# Reading an antibody interface with YojE

The antibody Fv in this study covers a surface of YojE, a protein from Bacillales, where helices meet loops. The helices present aromatic and aliphatic side chains bordered by charged ones, while the loops offer mostly polar groups.

Target sequence: MTENDTSEELLQAYLNIWNNRSVQHEHQQGKKGILSELVRRELLDENAHPRVRKSVYEKFYYSMKRLAESDLSSDKIHALTTVYLSEMEQLT

Starting design: VH: QVQLVQSGAEVKKPGASVKVSCKASGYTFTDQYMNWVRQATGQGLEWMGWIYPEEDLTGYAQKFQGRVTMTRNTSISTAYMELSSLRSEDTAVYYCARNMPIPFSHALDYWGQGTTVTVSS VL: QSVLTQPPSVSAAPGQKVTISCSGSSSNIGSKGVSWYQQLPGTAPKLLIYDNFLRPSGIPDRFSGSKSGTSATLGITGLQTGDEADYYCGTLDSSEDWHWVFGGGTKLTVL

Computed backbone of the complex, before any changes:
Amino acid sequence: MTENDTSEELLQAYLNIWNNRSVQHEHQQGKKGILSELVRRELLDENAHPRVRKSVYEKFYYSMKRLAESDLSSDKIHALTTVYLSEMEQLT
Amino acid sequence: QVQLVQSGAEVKKPGASVKVSCKASGYTFTDQYMNWVRQATGQGLEWMGWIYPEEDLTGYAQKFQGRVTMTRNTSISTAYMELSSLRSEDTAVYYCARNMPIPFSHALDYWGQGTTVTVSS
Amino acid sequence: QSVLTQPPSVSAAPGQKVTISCSGSSSNIGSKGVSWYQQLPGTAPKLLIYDNFLRPSGIPDRFSGSKSGTSATLGITGLQTGDEADYYCGTLDSSEDWHWVFGGGTKLTVL
Repeated sequence: MTENDTSEELLQAYLNIWNNRSVQHEHQQGKKGILSELVRRELLDENAHPRVRKSVYEKFYYSMKRLAESDLSSDKIHALTTVYLSEMEQLT
Repeated sequence: QVQLVQSGAEVKKPGASVKVSCKASGYTFTDQYMNWVRQATGQGLEWMGWIYPEEDLTGYAQKFQGRVTMTRNTSISTAYMELSSLRSEDTAVYYCARNMPIPFSHALDYWGQGTTVTVSS
Repeated sequence: QSVLTQPPSVSAAPGQKVTISCSGSSSNIGSKGVSWYQQLPGTAPKLLIYDNFLRPSGIPDRFSGSKSGTSATLGITGLQTGDEADYYCGTLDSSEDWHWVFGGGTKLTVL
């Protein structure tokens, strides 16, 4: 699942980890751009108050644990891991 | 099923304190921020503060600094909001609301049923 | 006085569409994700939209959200009488050390 034409399935798989339904309409970034943005925000711990934010390395560890414990197929887990690694390379 | 169940209605005199509880179930209580939001009759929503139960860490709106204390008891998955030096203007419904358990949003996805606090002489 | 500005009321007939605006600033809507809440009379608020345009499970697709600059919009199509409620926008404000700010609310009447 490393090809752009499967990006919609991968975005939906990511959102399903969080019990989300869908993106509402066309987005400027497209589906792949949305997934990268969401993964980046997760790794940066943007949902947490600045005083308690975890490092990108801690967030990556917890993200990999979450993927390993998920109900996703092995193909989707592998593809999402690749996205996380790509974002980590950009952030470190 | 995520559920936030709050303590019952309170009637207080000016100058007293009130402590509202919020018992969480259906998720890991220590993983999510809990917020307190109040609403006076016919008025909008007013954020009071948050508590992060994992670390017993809090942040309060400036308006309530010095009068509000947010605490928790993790063994019973319960958050508390105590408001002191009550005035008639504190008459409102008080809600607890948790942060969504997703990394890219801070939205409040589950709310307690509300606790009516009436401050009258 | 709300930090975010919403119209106090809007109305439309069943089956029609309405939009509800929410105006803020660069320190809140301009930099943070917007969420929308429905409050039916006598009940707690319910999350409709998060992160500007995403819907949680169970929210029908006739509810939509968008953001442009420092303004956000909630759209509701196929209006039903059960949609009569107060609607609030909310987000964080970065100028106040991670404070929540809400709009003053908009009363929707379905005529």

Numbering is sequential along each chain. Antibody residues carry a VH or VL prefix, and residues without one belong to YojE. Every structure and every effect on binding described here comes from computation, and none is measured.

At the start, CDR-H3 lies against the helices: VH Ile102 and VH Pro103 rest on Trp18, and VH Phe104 sits among Tyr14, Leu15, Leu38 and Arg41. VH Tyr33, VH Trp50 and VL Trp98 gather around the target loop carrying His49. Each trial alters the best design so far, called the reference.

## Trial 1: VH Ile102Trp and VL Trp98Asn

After VH Ile102Trp and VL Trp98Asn, the predicted affinity for YojE is lower. In the reference, VH Ile102 touches Trp18 and hydrogen-bonds through its backbone to Asn47, while VL Trp98 covers Asn47 through Pro50. The variant cannot be placed reliably on the target. Crowding at the first position or lost aromatic surface at the second could be responsible.

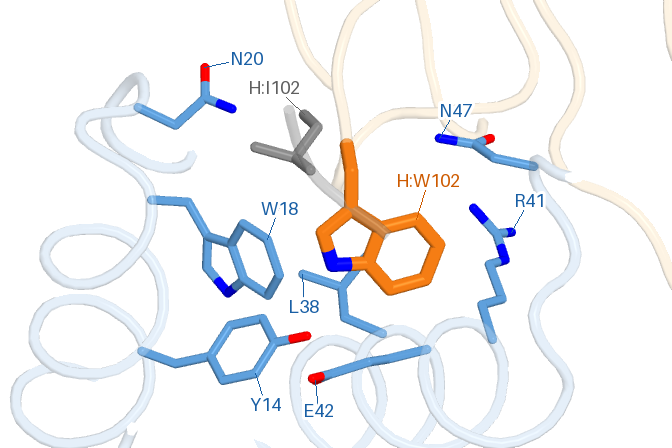
VH Ile102Trp near Trp18 and Asn47, with the old side chain in gray, the new one in orange and target residues in blue. Dashes in these pictures mark polar contacts in a single prediction; the text counts only contacts that most of the models share.

## Trial 2: VH Ile102Asn and VH His106Asn

Modelling VH Ile102Asn with VH His106Asn suggests essentially unchanged binding. VH Asn102 still leans on Trp18 but loses the backbone bond to Asn47, and VH position 106 only grazes Asn47 with either side chain. Elsewhere, VL Ser57 settles against Arg21. The Trp18 contact apparently tolerates a modest polar residue, and the reference stays.

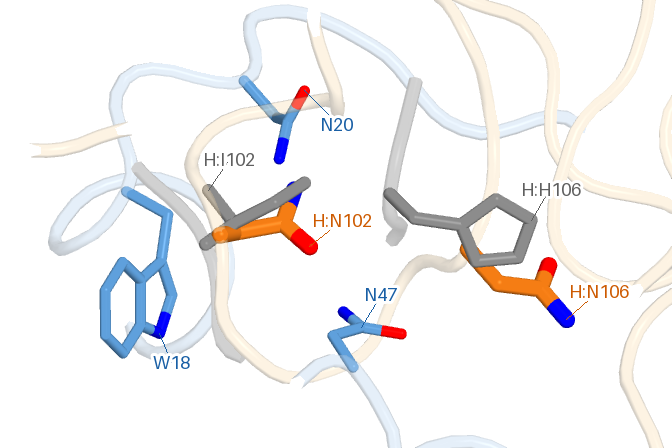
VH Ile102Asn and VH His106Asn beside Trp18, Asn20 and Asn47.

## Trial 3: VH Pro103Arg and VH Ser105Asn

For the variant with VH Pro103Arg and VH Ser105Asn, predicted affinity falls relative to the reference. VH Pro103 normally fits against Trp18 and Glu42, and the VH Ser105 backbone bonds to Asn47. The new contacts are too uncertain to read. Proline restricts the backbone and serine takes little room, so either replacement might distort the tip of CDR-H3.

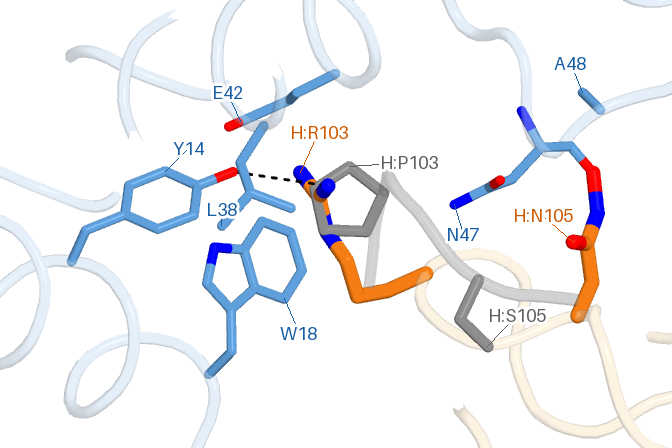
VH Pro103Arg and VH Ser105Asn with Trp18, Glu42 and Asn47.

## Trial 4: VH Gly59Tyr and VL Ser57Thr

Think of VH Gly59Tyr with VL Ser57Thr as neutral for predicted binding. VH position 59 makes no lasting contact as glycine or tyrosine, and VL Thr57 gives up only the serine's faint contacts with Asn19 and Arg21. VH His106 now rests on Asn47, without evident benefit. An added ring probably offers little unless it reaches the target.

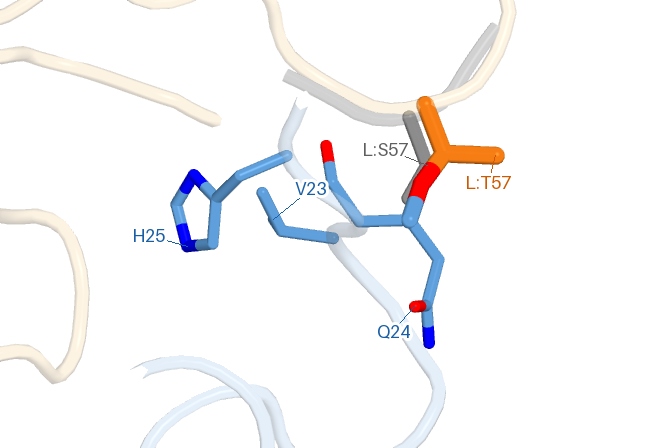
VL Ser57Thr near Val23, Gln24 and His25, with the old binder superimposed on the new pose.

## Trial 5: VH Ile102Thr and VH Phe104Arg

After VH Ile102Thr and VH Phe104Arg, the computed affinity is lower. No dependable pose emerges, so we reason from the reference, where VH Ile102 meets Trp18 and VH Phe104 occupies a largely hydrophobic patch. Arginine would bring a positive charge among Leu15 and Leu38 and close to Arg41. That is a plausible cause, although this pair does not isolate it.

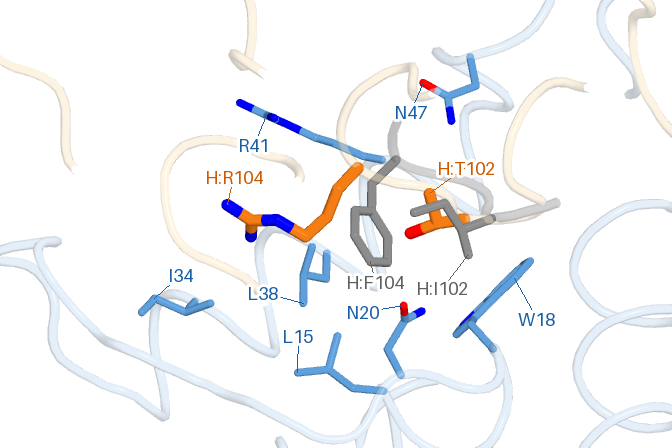
VH Phe104Arg and VH Ile102Thr with Leu15, Trp18, Leu38 and Arg41.

## Trial 6: VH Pro103Tyr and VL Asp97Asn

The calculation for VH Pro103Tyr with VL Asp97Asn suggests poorer binding. A bulky ring replaces the compact proline against Trp18 and Glu42, while the hydrogen-bond partner of His49, VL Asp97, loses its charge. The variant's position on YojE is unresolved, and either change could account for the loss.

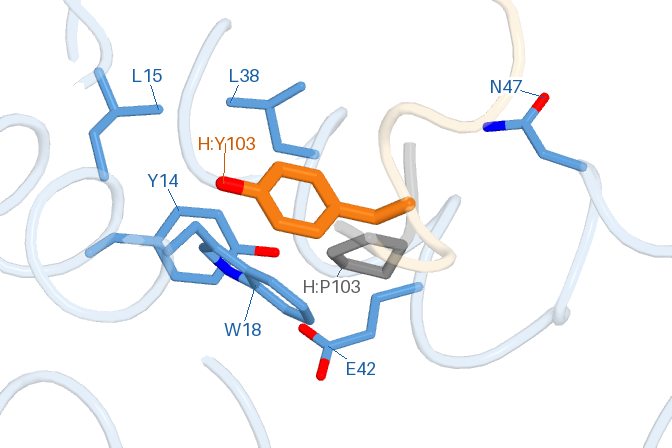
VH Pro103Tyr among Tyr14, Trp18 and Glu42.

## Trial 7: VH Pro101Ser and VL Asp97Glu

With VH Pro101Ser and VL Asp97Glu, expected affinity drops below that of the reference. VH Pro101 only brushes Trp18, whereas VL Asp97 hydrogen-bonds to His49. Serine might loosen CDR-H3, or glutamate's extra methylene might misplace the carboxylate. Without a trustworthy model of the complex, both remain guesses.

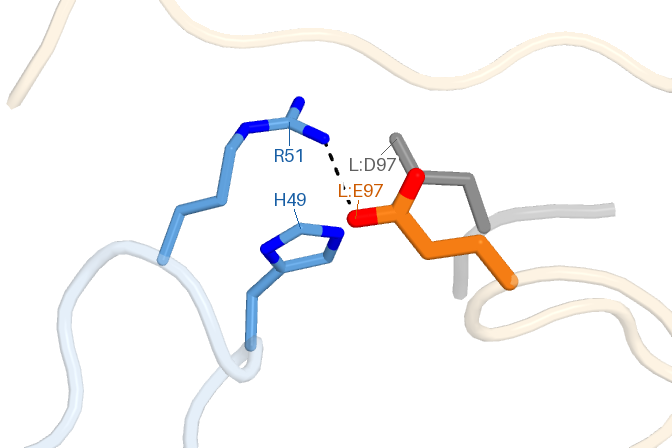
VL Asp97Glu beside His49 and Arg51.

## Trial 8: VH Pro103Gly and VH Ser105Asn

Think of VH Pro103Gly with VH Ser105Asn as a predicted downgrade. Glycine removes the ring that meets Trp18 and Glu42 and frees the backbone, and no clear binding arrangement results. Three very different replacements for this proline now accompany losses, which suggests that its shape matters. Two share VH Ser105Asn, however, which might itself disturb the bond to Asn47.

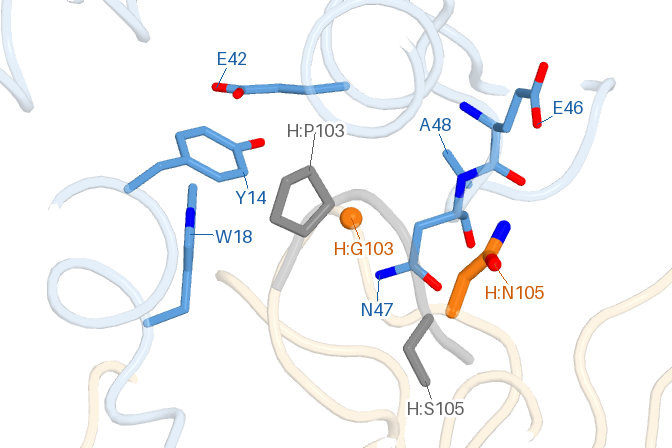
VH Pro103Gly and VH Ser105Asn near Trp18, Glu42 and Asn47, with the variant superimposed on the reference pose.

## Trial 9: VH Pro101Val and VL Ser57Arg

After VH Pro101Val and VL Ser57Arg, the modelled affinity is about the same. VH Val101 skims Trp18 as proline does, and VL Arg57 adds Asn20 to its glancing contacts with Asn19 and Arg21. VH His106 again closes on Asn47. Proline seems dispensable at VH position 101, which shifts some suspicion in trial 7 toward VL Asp97Glu.

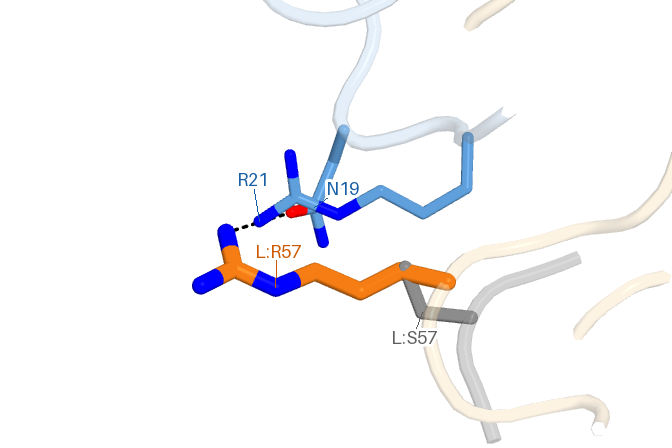
VL Ser57Arg next to Asn19 and Arg21.

## Trial 10: VH Pro101Trp and VL Ser57His

Modelling VH Pro101Trp with VL Ser57His points to little change in binding. VH Trp101 turns a marginal contact with Trp18 into real packing, while VL His57 only just reaches Arg21 and Ser22. There is evidently room for a large residue at VH position 101, but extra contact need not raise predicted affinity.

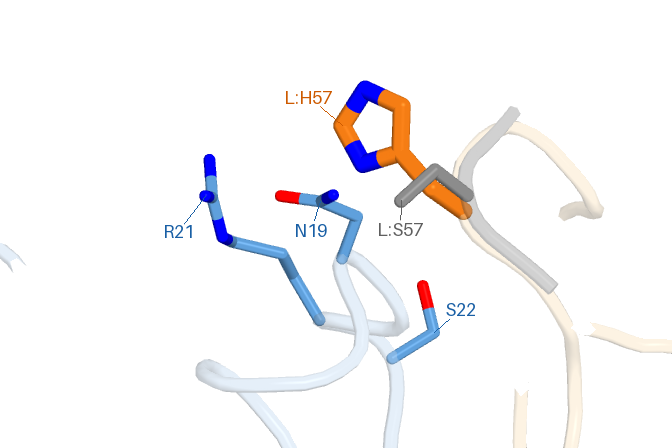
VL Ser57His with Asn19, Arg21 and Ser22.

## Trial 11: VH Ile102Met and VL Ser57Asp

For the variant with VH Ile102Met and VL Ser57Asp, computed affinity stays level. VH Met102 retains the Trp18 contact and the Asn47 bond and extends to Asn20. VL Asp57 lies against Arg21 without forming a salt bridge. Both charges have now appeared at VL position 57 in neutral variants, so its side chain probably contributes little.

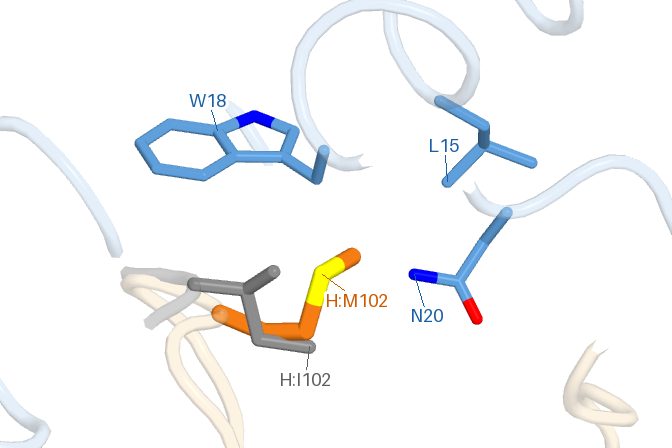
VH Ile102Met beside Leu15, Trp18 and Asn20.

## Trial 12: VH Phe104Tyr and VH His106Gln

Read VH Phe104Tyr with VH His106Gln as a setback for predicted binding. The variant has no well-defined pose. Since VH His106 hardly engages Asn47 in the reference, the tyrosine is the likelier cause. Its hydroxyl may lack space or a hydrogen-bond partner near Leu15 and Leu38, though the glutamine cannot be excluded.

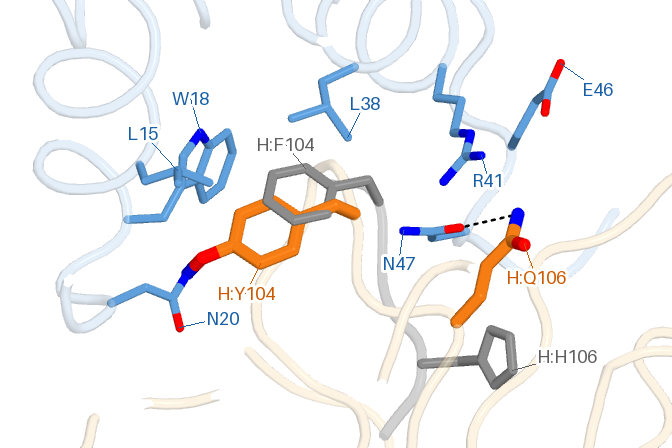
VH Phe104Tyr and VH His106Gln with Leu15, Leu38, Arg41 and Asn47.

## Trial 13: VH Ile102Val and VL Lys32Arg

After VH Ile102Val and VL Lys32Arg, the predicted affinity is higher. Valine, one carbon smaller, preserves both the Trp18 packing and the backbone bond to Asn47. VL Lys32 sits near the similarly charged Arg53, whereas VL Arg32 has no persistent contact in this model. VH His106 also gains packing against Asn47. An easier loop fit or reduced repulsion may help, but their effects cannot be separated. Both substitutions enter the reference.

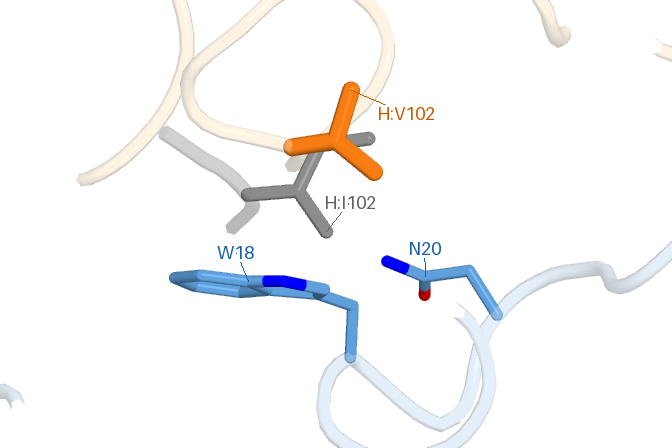
VH Ile102Val next to Trp18 and Asn20.

## Trial 14: VH Val102Thr and VH His106Asn

The calculation for VH Val102Thr with VH His106Asn suggests binding much like that of the new reference. VH Thr102 keeps its backbone bond to Asn47 but lets go of Trp18. VH Asn106, like the histidine, touches and hydrogen-bonds to Asn47, and it adds bonds involving the backbones.

Elsewhere, VH Leu57 meets Arg51, VH Tyr52 leaves Val52, VH Phe104 loses a backbone bond to Arg41, and VL Arg32 approaches Arg53. Gains and losses may cancel, and the reference stands. Threonine's acceptability here points further toward VH Phe104Arg as the problem in trial 5.

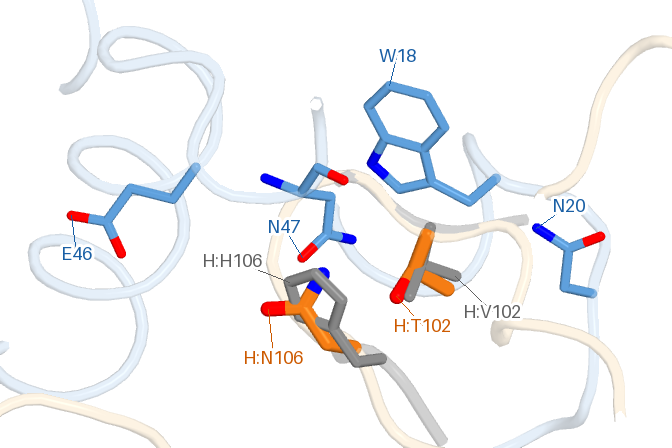
VH His106Asn and VH Val102Thr with Trp18, Glu46 and Asn47.

## Trial 15: VH Pro101Asp and VL Tyr50Phe

For the variant with VH Pro101Asp and VL Tyr50Phe, modelled affinity rises. Where proline merely grazes Trp18, VH Asp101 rests on Asn19, hydrogen-bonds to it and forms a salt bridge with Arg21. In the framework, VL Phe50 trades the tyrosine's slight contacts with Leu15 and Arg21 for packing on Val23. Each change makes chemical sense, pairing an acid with a base or a nonpolar ring with a nonpolar side chain, so either may contribute. Both are carried forward.

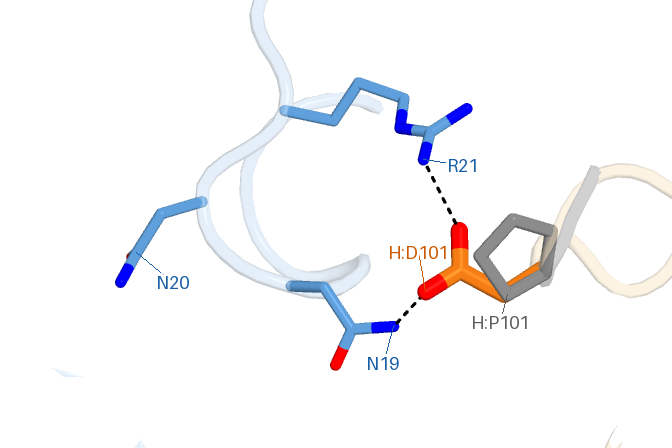
VH Pro101Asp beside Asn19, Asn20 and Arg21.

## Trial 16: VH Ser105Gln and VL Phe50Lys

Think of VH Ser105Gln with VL Phe50Lys as a large downgrade to predicted binding. The complex can no longer be modelled with confidence. Lysine would put a charge where VL Phe50 meets the hydrophobic Val23, and glutamine may crowd the place where the VH Ser105 backbone bonds to Asn47. Neither is kept.

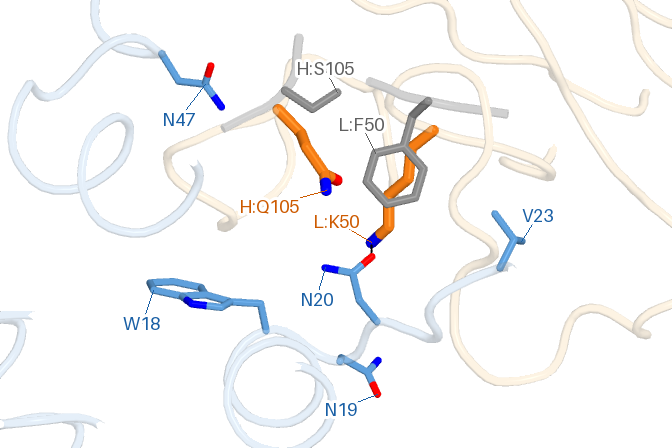
VL Phe50Lys and VH Ser105Gln with Trp18, Val23 and Asn47.

## Trial 17: VL Asp51Tyr and VL Leu54Phe

After VL Asp51Tyr and VL Leu54Phe, the expected affinity is higher. The salt bridge from VL Asp51 to Arg41 disappears, but VL Tyr51 hydrogen-bonds to Glu37 and Arg41 and lies against both, as well as Leu38. VL Leu54 contacts only His25 in the reference, while VL Phe54 also reaches Leu11, Leu15 and Leu38. Broader coverage of the hydrophobic helical surface plausibly outweighs the lost charge pair. This variant becomes the reference.

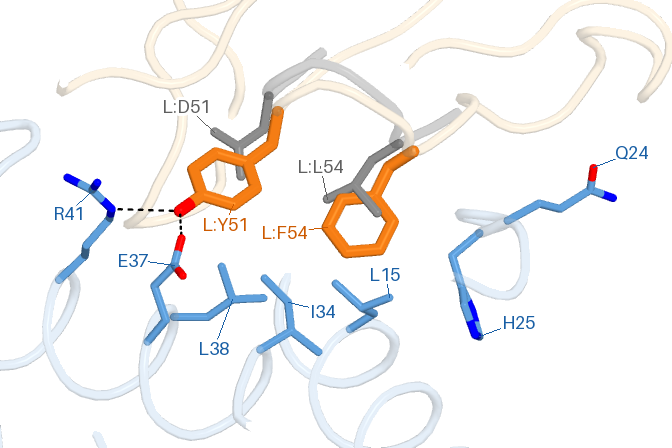
VL Leu54Phe and VL Asp51Tyr among Leu15, His25, Glu37, Leu38 and Arg41.

## Trial 18: VH Glu55Lys and VH His106Asn

Modelling VH Glu55Lys with VH His106Asn suggests no appreciable change in binding. VH Glu55 scarcely reaches Val52 and the lysine has no stable partner, so the charge reversal appears peripheral. VH Asn106 keeps the packing on Asn47 and the bond to its backbone but drops another hydrogen bond to it. Meanwhile, VH Pro103 gains a backbone bond to Asn47, and VH Leu57 leaves His49. The reference is retained.

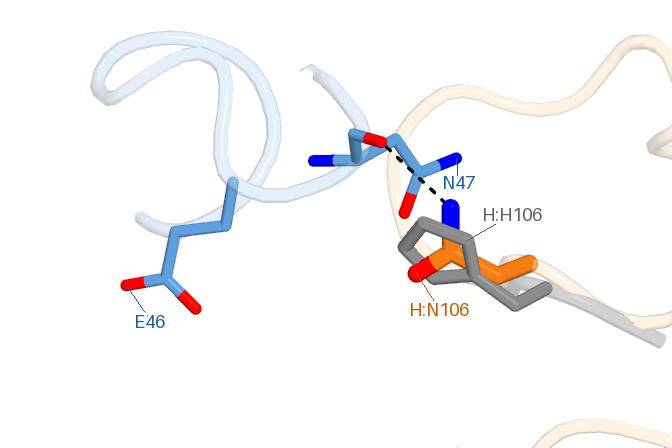
VH His106Asn next to Glu46 and Asn47.

## The resulting design

The best design is the one from trial 17: VH: QVQLVQSGAEVKKPGASVKVSCKASGYTFTDQYMNWVRQATGQGLEWMGWIYPEEDLTGYAQKFQGRVTMTRNTSISTAYMELSSLRSEDTAVYYCARNMDVPFSHALDYWGQGTTVTVSS VL: QSVLTQPPSVSAAPGQKVTISCSGSSSNIGSRGVSWYQQLPGTAPKLLIFYNFFRPSGIPDRFSGSKSGTSATLGITGLQTGDEADYYCGTLDSSEDWHWVFGGGTKLTVL

It carries VH Pro101Asp, VH Ile102Val, VL Lys32Arg, VL Tyr50Phe, VL Asp51Tyr and VL Leu54Phe. Its predicted binding is far better than that of the starting design, although confidence in the modelled interface is moderate.

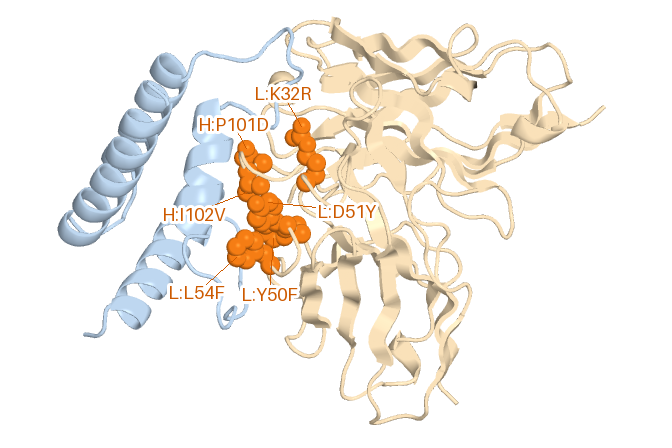
The final complex, with YojE in pale blue, the antibody in pale orange and side chains that differ from the start as orange spheres.

## What YojE wants from a binder

The predictions favor a compact CDR-H3 tip against the helices: VH Val102 and VH Pro103 on Trp18, VH Phe104 among Tyr14, Leu15, Leu38 and Arg41, and a small VH Ser105 bonding through its backbone to Asn47. Histidine or asparagine at VH position 106 also suits Asn47. Around His49, the aromatic VH Tyr33, VH Trp50 and VL Trp98 remain in place.

They also favor aromatic residues in and beside CDR-L2, with VL Phe50 on Val23, VL Phe54 on the helical leucines, and VL Tyr51 engaging both Glu37 and Arg41. An acid near Arg21 appears useful, although the salt bridge in the final model comes from VH Asp109 rather than VH Asp101. VL Arg32 ends up near Arg41 and Arg53, so it offers no lasting relief from charge repulsion.

The predictions argue against charge or a hydroxyl at VH position 104, replacing VH Pro103, enlarging VH Ser105, tryptophan at VH position 102, lysine at VL position 50, and disturbing VL Asp97 or VL Trp98. Each warning rests on paired substitutions and is therefore provisional. Changes at VH positions 55 and 59 and VL position 57 bring no computed gain. Overall, the predictions favor preserving the CDR-H3 tip while matching the hydrophobic and charged surface around it.